# Shaping a minibinder against a RelE/ParE family toxin

The target is a bacterial RelE/ParE family toxin from a type II toxin-antitoxin system.

Target sequence: MRLEFNRQAASDISQIMDYYEGVAGEQLADEFYSELQAYLRKAADSPQKYSIREHGLRQVQLEKFPYHFLFRIVDDNTVRILVVRHHSRRPSLGLHRR

Starting binder sequence: QEMDINLDFDIEDDLSPETAARYRKIQKQFNDYVEKGESPTSESLEAAIELFKEIRDDPKVPKASRAAAEFALRQLERYFRLNKLPKSLLLLFN

In silico complex, binder last:
């Protein structure tokens, strides 16, 4: 299915990559991005595989990085990424994004 | 490698009508490339880079939408790097 990003989710990704680039360099930021893309692709290919959680959103956890993202199915061909956040952030962060 | 460029953000409402029209055109071009399994042209890559640099650098655009443009530019730069595109085109990101 096609991926769309809420603008704040796109901003989340940029900020996380800036963080890794600043503390550890471009290579670690690229590793984060490559893992994120792999999981985004899995979600877009098989979105129904992920259980609906609170607010009708589905959650995907990364393996090597302490981040997860929330998404919803917006139509037959589209998933929308609402938030990419660290596991330690408040659970309500990004739940009201569209 | 795979073309992992996604330019579908919900930023259109934060752009001038002229910039929003350019954005929609570029979104359609890149979605068509993915759908058809085609590589972007140098011309389309240049247009996308110019657009998102303008959005990123426009103080009238809200911070979140400017950061989304930054994400678009990161995707485009990564595409150039992974596909070993001409070094002269990397100057567009400056």
């Amino acid at each position: 299915m096609r991926l769309e990003f809420n603008r704040q989710a796109a901003s989340d990704i940029s900020q996380i990559m800036d963080y890794y680039e600043g503390v550890a360099g471009e290579q670690l930021a690229d590793e984060f991005y490559s893992e994120l893309q792999a999981y985004l692709r899995k979600a877009a290919d098989s979105p129904q595989k992920y259980s609906i959680r609170e607010h009708g959103l589905r959650q995907v956890q990364l393996e090597k990085f302490p981040y997860h993202f929330l998404f919803r199915i917006v139509d037959d061909n589209t998933v929308r990424i609402l938030v990419v956040r660290h596991h330690s952030r408040r659970p309500s962060l990004g739940l009201h994004r569209r | 490698q795979e073309m992992d460029i996604n330019l579908d953000f919900d930023i259109e409402d934060d752009l001038s009508p002229e910039t929003a029209a350019r954005y929609r055109k570029i979104q359609k071009q890149f979605n068509d490339y993915v759908e058809k399994g085609e590589s972007p042209t140098s011309e389309s890559l240049e247009a996308a880079i110019e657009l998102f640099k303008e959005i990123r650098d426009d103080p009238k655009v809200p911070k979140a939408s400017r950061a989304a443009a930054e994400f678009a530019l990161r995707q485009l730069e990564r595409y150039f790097r992974l596909n070993k595109l001409p070094k002269s085109l990397l100057l567009l990101f400056n």

Every structure and every effect on binding described here is predicted by computer, not measured.

## The helix face and the binding loop

The first mutant combines A68M and F71P in binder helix 3. A68 only grazes target R7 and A10, while F71 rests against target A10, I13 and Y33 and hydrogen-bonds through its backbone to S14. The pair ranks far lower than the start, and no reliable bound arrangement emerges. Proline probably disrupts the helix, although crowding by methionine could also contribute.

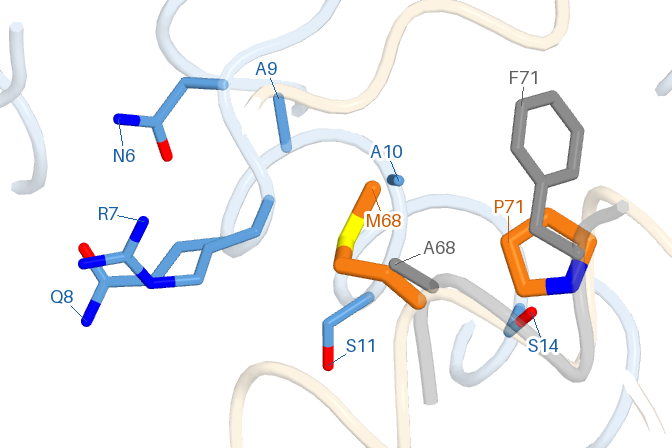
A68M and F71P are overlaid on the earlier pose near target R7, A10 and S14, with old side chains gray, new ones orange and target residues blue. In every panel, a dashed line is a polar contact in that particular model; only those that persist from model to model count as bonds in the text.

F9N replaces a binder loop phenylalanine that lies against target F5 and A10. It is predicted to be severely damaging, and the binder cannot be placed with confidence. A small polar amide presumably cannot cover this hydrophobic patch as the ring does.

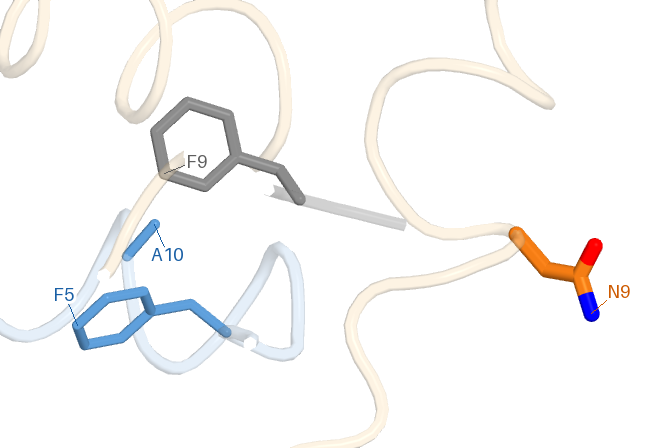
F9N is overlaid on the earlier pose beside target F5 and A10.

D14E lengthens a loop residue that forms a salt bridge with target R7. The mutant ranks about level with the start, which remains the current lead. Glutamate keeps the bridge and binder D13 adds another to R7, while binder N6 loses its hydrogen bond to the target L3 backbone. Either acid seems to serve.

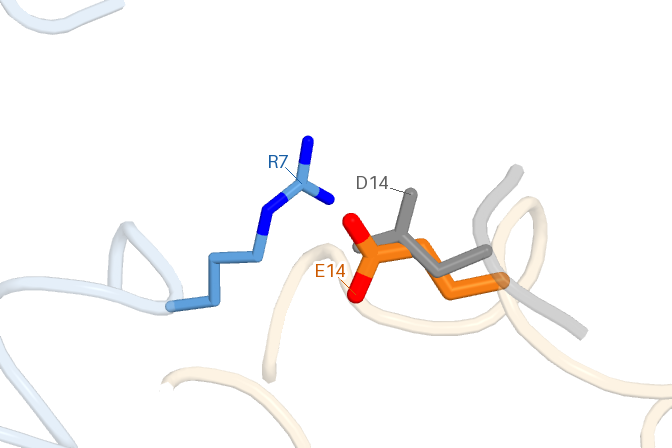
D14E is shown with target R7.

D8N removes the charge from a residue that pairs with target R2, touches E4 and shares a backbone hydrogen bond with F5. The mutant ranks higher and becomes the current lead. Asparagine gives up the salt bridge, keeps the other contacts and hydrogen-bonds to the target L3 backbone. Unlike a carboxylate, its amide can donate a hydrogen bond, which may suit this strand edge better.

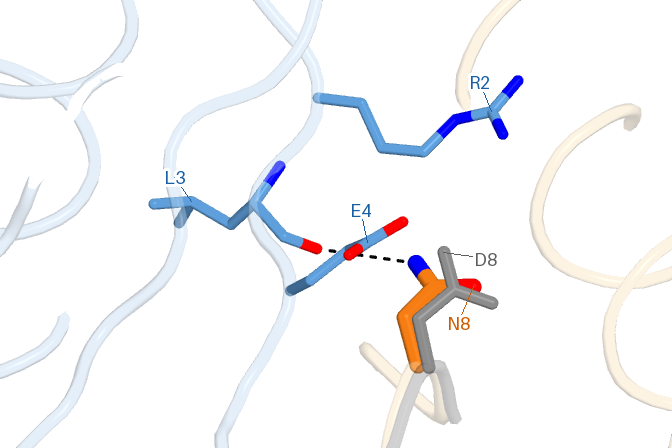
D8N lies alongside target R2, L3 and E4.

## The amino terminus and the hydrophobic patch

E2K reverses the charge of a binder residue with no lasting target contact. It is predicted to be tolerated, without benefit, and is not kept. The lysine lies near the positive target R41, but a mobile chain end can probably accommodate the repulsion.

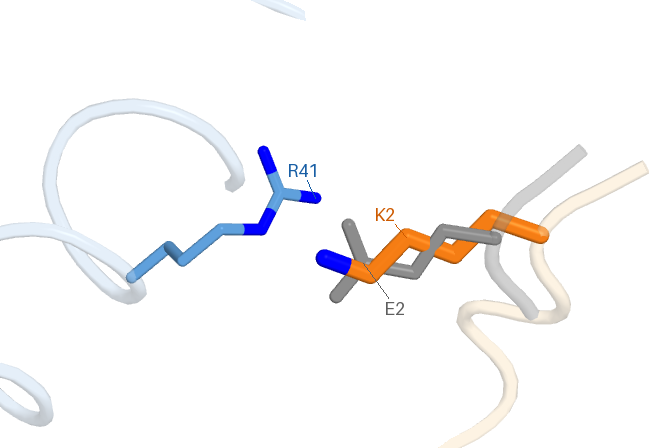
E2K appears near target R41.

The next mutant joins N8W with F71H. Binder N8 holds the target strand from L3 to F5, and F71 contacts target A10, I13 and Y33. This design is expected to be a weaker binder than the current lead. Tryptophan loses the strand hydrogen bonds and merely brushes E4 and F5, while histidine keeps A10 and I13, leaves Y33 and hydrogen-bonds to target S14. Disturbed strand pairing, a more polar ring or both could be responsible.

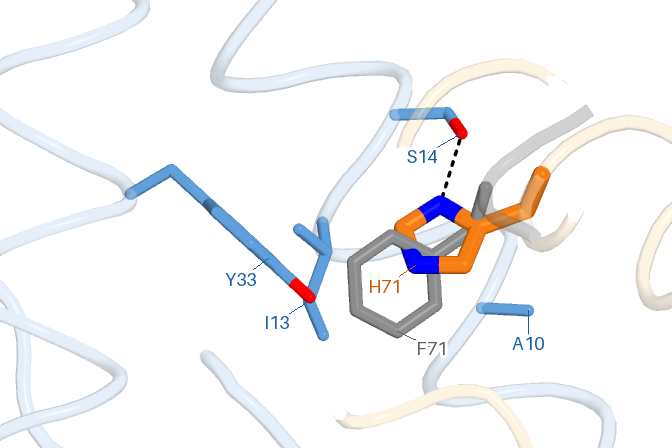
F71H is shown among target A10, I13, S14 and Y33.

E2R puts arginine in place of the binder's unengaged glutamate. The ranking hardly moves, so E2 stays. Arginine lies against target R41 despite their like charges; together with E2K, this suggests that charge matters little here.

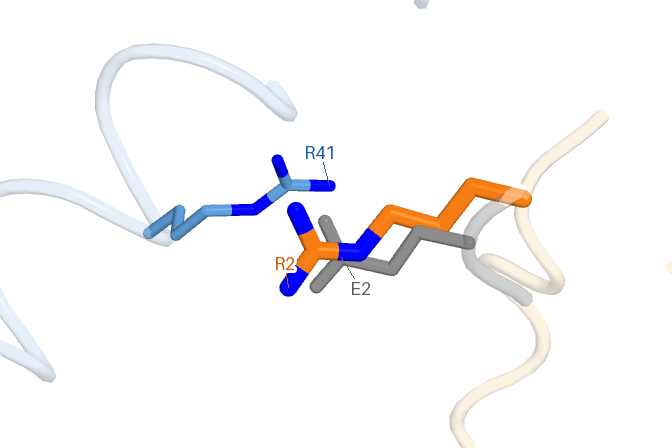
E2R is drawn with target R41.

F71L exchanges the ring on target A10, I13 and Y33 for a smaller aliphatic group. The mutation is predicted to be tolerated, though it is not adopted. Leucine retains A10 and I13 without reaching Y33, which implies that nonpolar cover of the first two matters more than aromaticity.

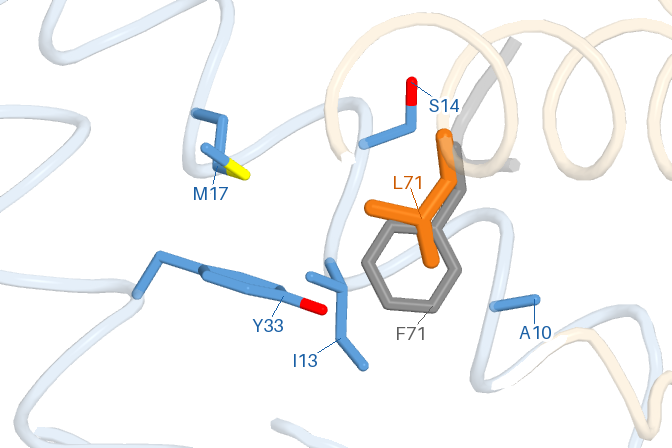
F71L faces target A10, I13, S14, M17 and Y33.

## The helix surface around target S14 and D18

A67G removes a binder methyl group that touches target S11. Predicted to be advantageous, it joins D8N in the current lead. The glycine backbone hydrogen-bonds to target S14, binder A64 and E70 reach target Q8 and S14 respectively, and binder R78 forms a salt bridge with target D30. Some contacts lapse, including the bond from binder N8 to target L3. Glycine usually destabilizes a helix, but here it may let the two helices settle closer together.

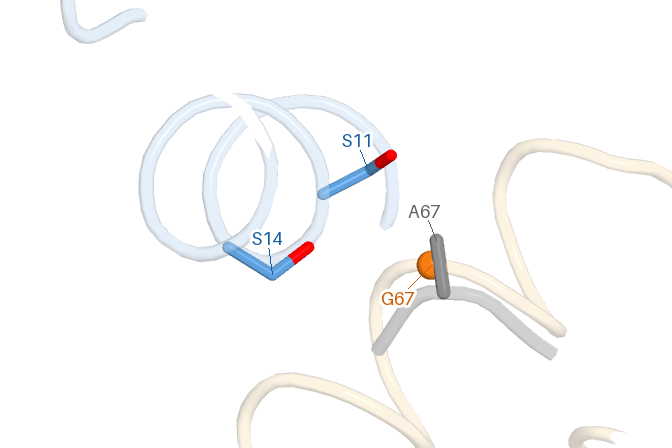
A67G sits opposite target S11 and S14.

R74H shortens a residue that lies on target M17 and forms salt bridges with D18 and E21. The mutant ranks alongside the current lead, which keeps arginine. Histidine touches target S14 and M17 and hydrogen-bonds to D18, perhaps offsetting the lost bridges.

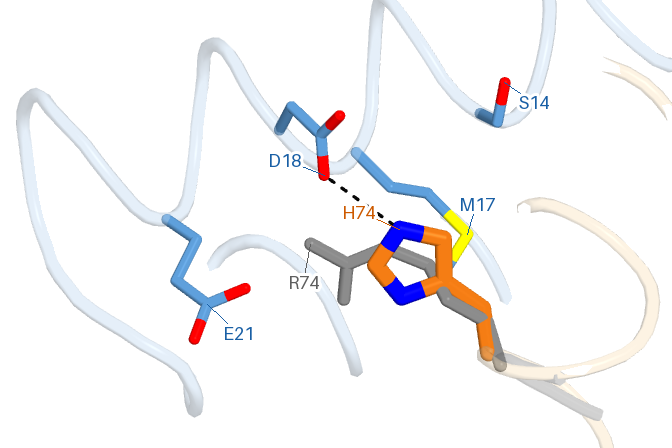
R74H is shown with target S14, M17, D18 and E21.

E70N neutralizes a glutamate that touches target S14 and sits near the acidic D18. No clear change in binding is predicted, and the current lead stands. Asparagine keeps the S14 contact and hydrogen-bonds to D18, but this better charge match is apparently insufficient to raise the rank.

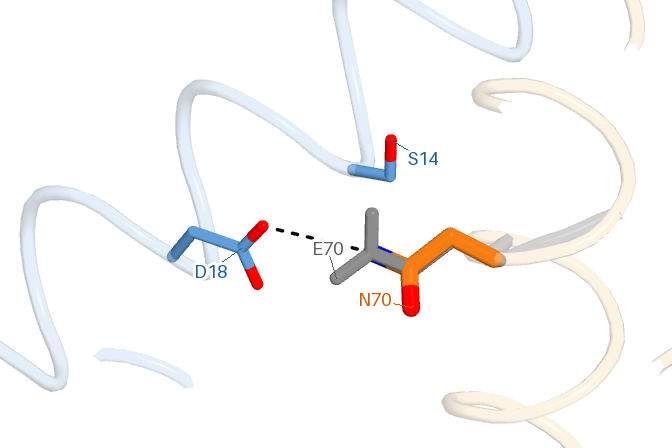
E70N is drawn beside target S14 and D18.

E70N is next paired with F71W, altering both the glutamate by target S14 and the ring that now covers target F5, A10, I13 and Y33. The pair ranks about the same and is set aside. N70 hydrogen-bonds to S14, while tryptophan keeps the ring's partners, adds S14 and hydrogen-bonds to Y33. Losses elsewhere may cancel these gains: binder F9 leaves target F5, G67 loses its S14 bond and R78 its D30 bridge.

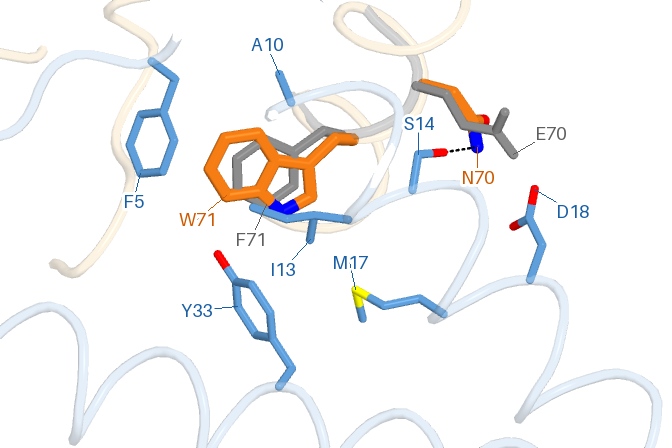
F71W and E70N face target F5, A10, I13, S14, D18 and Y33.

Another mutant combines E70N, again beside target S14 and D18, with F80I, at a helix 3 position lacking any persistent target contact. It is expected to be a stronger binder, and both mutations enter the current lead. N70 hydrogen-bonds to D18, and binder R74, Q75 and R78 gain packing against target D18, Y33 and D30 respectively. Since E70N alone is neutral, F80I appears to contribute, independently or in combination. I80 does not engage the target, so its contacts offer no explanation.

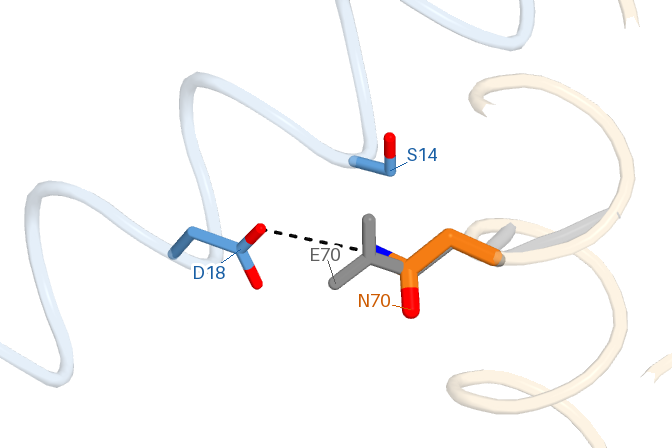
E70N is shown opposite target S14 and D18.

## Loop positions and the helix centre

E12D shortens a binder loop acid that has no regular partner on the target. It is predicted to be tolerated but is not retained. Aspartate is equally unengaged, which probably explains the indifference.

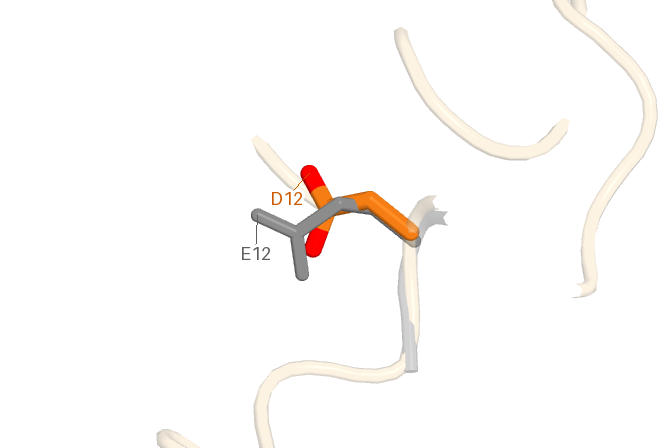
E12D is shown with no target residue near enough to draw.

N70Y and F71Q change neighbouring binder residues: N70 contacts target S14 and D18, and F71 covers target F5, A10, I13 and Y33. The mutant ranks lower than the current lead. Tyrosine preserves the D18 hydrogen bond, whereas glutamine touches A10, I13 and S14 but loses F5 and Y33. Binder F9, A64 and G67 also lose contacts. An amide on the hydrophobic patch is a plausible cause, although tyrosine's bulk cannot be excluded.

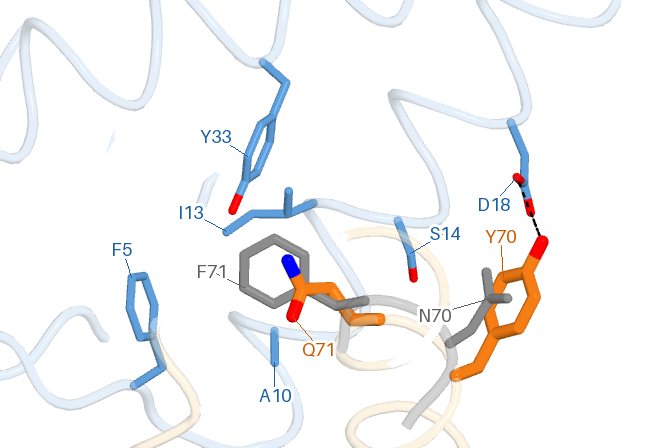
F71Q and N70Y appear with target F5, A10, I13, S14, D18 and Y33.

M3F replaces a methionine lying against target Q37 and R41. The rank is essentially unchanged, and methionine stays. Phenylalanine touches only Q37, suggesting that the R41 contact is dispensable.

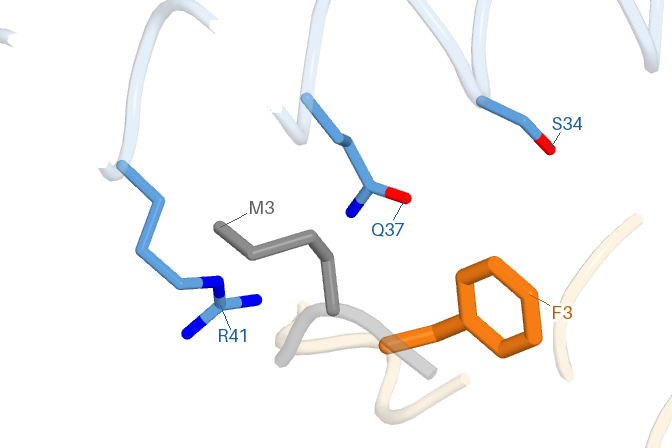
M3F lies near target S34, Q37 and R41.

D10R reverses the charge of a residue that touches target N6 and holds R7 through hydrogen bonds and a salt bridge. The mutant is expected to bind about as well as the current lead and is not carried forward. Arginine keeps a backbone hydrogen bond to R7, forms a salt bridge with target E4 and bonds to the target R98 backbone, while approaching the positive target R80. New partners seem to compensate for those lost.

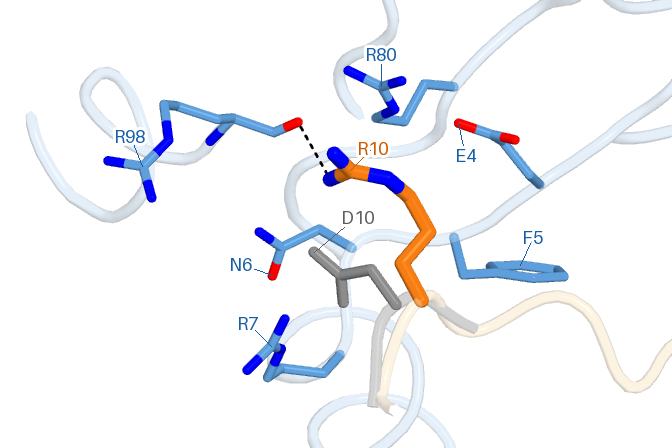
D10R is shown among target E4, N6, R7, R80 and R98.

## The interface as a whole

The best design carries D8N, A67G, E70N and F80I. It ranks far higher than the start, and its interface is predicted with confidence.

Final binder sequence: QEMDINLNFDIEDDLSPETAARYRKIQKQFNDYVEKGESPTSESLEAAIELFKEIRDDPKVPKASRGAANFALRQLERYIRLNKLPKSLLLLFN

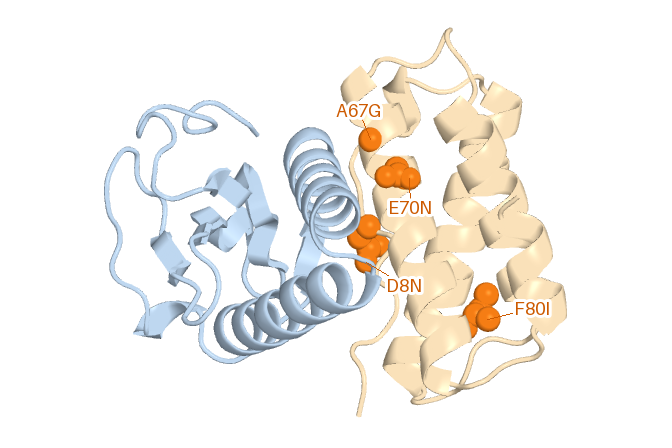
The final complex shows the target in pale blue and the binder in pale orange, with side chains that differ from the start as orange spheres.

The predictions favor a binder that covers the target's hydrophobic F5, A10 and I13 from both loop and helix. This calls for phenylalanine at binder position 9 and a sizeable nonpolar side chain at 71, where phenylalanine and leucine serve, as does tryptophan alongside N70. They also favor asparagine at 8 along the target strand, glycine at 67 against the target helix, and asparagine at 70 together with isoleucine at 80.

Binder positions 2, 3, 10, 12, 14 and 74 accept the replacements tried, and individual salt bridges often appear exchangeable. The predictions disfavor a small polar residue at 9. They also argue against proline or polar side chains at 71, tryptophan at 8, methionine at 68 and tyrosine at 70, although these cautions rest on double mutants whose effects cannot be separated.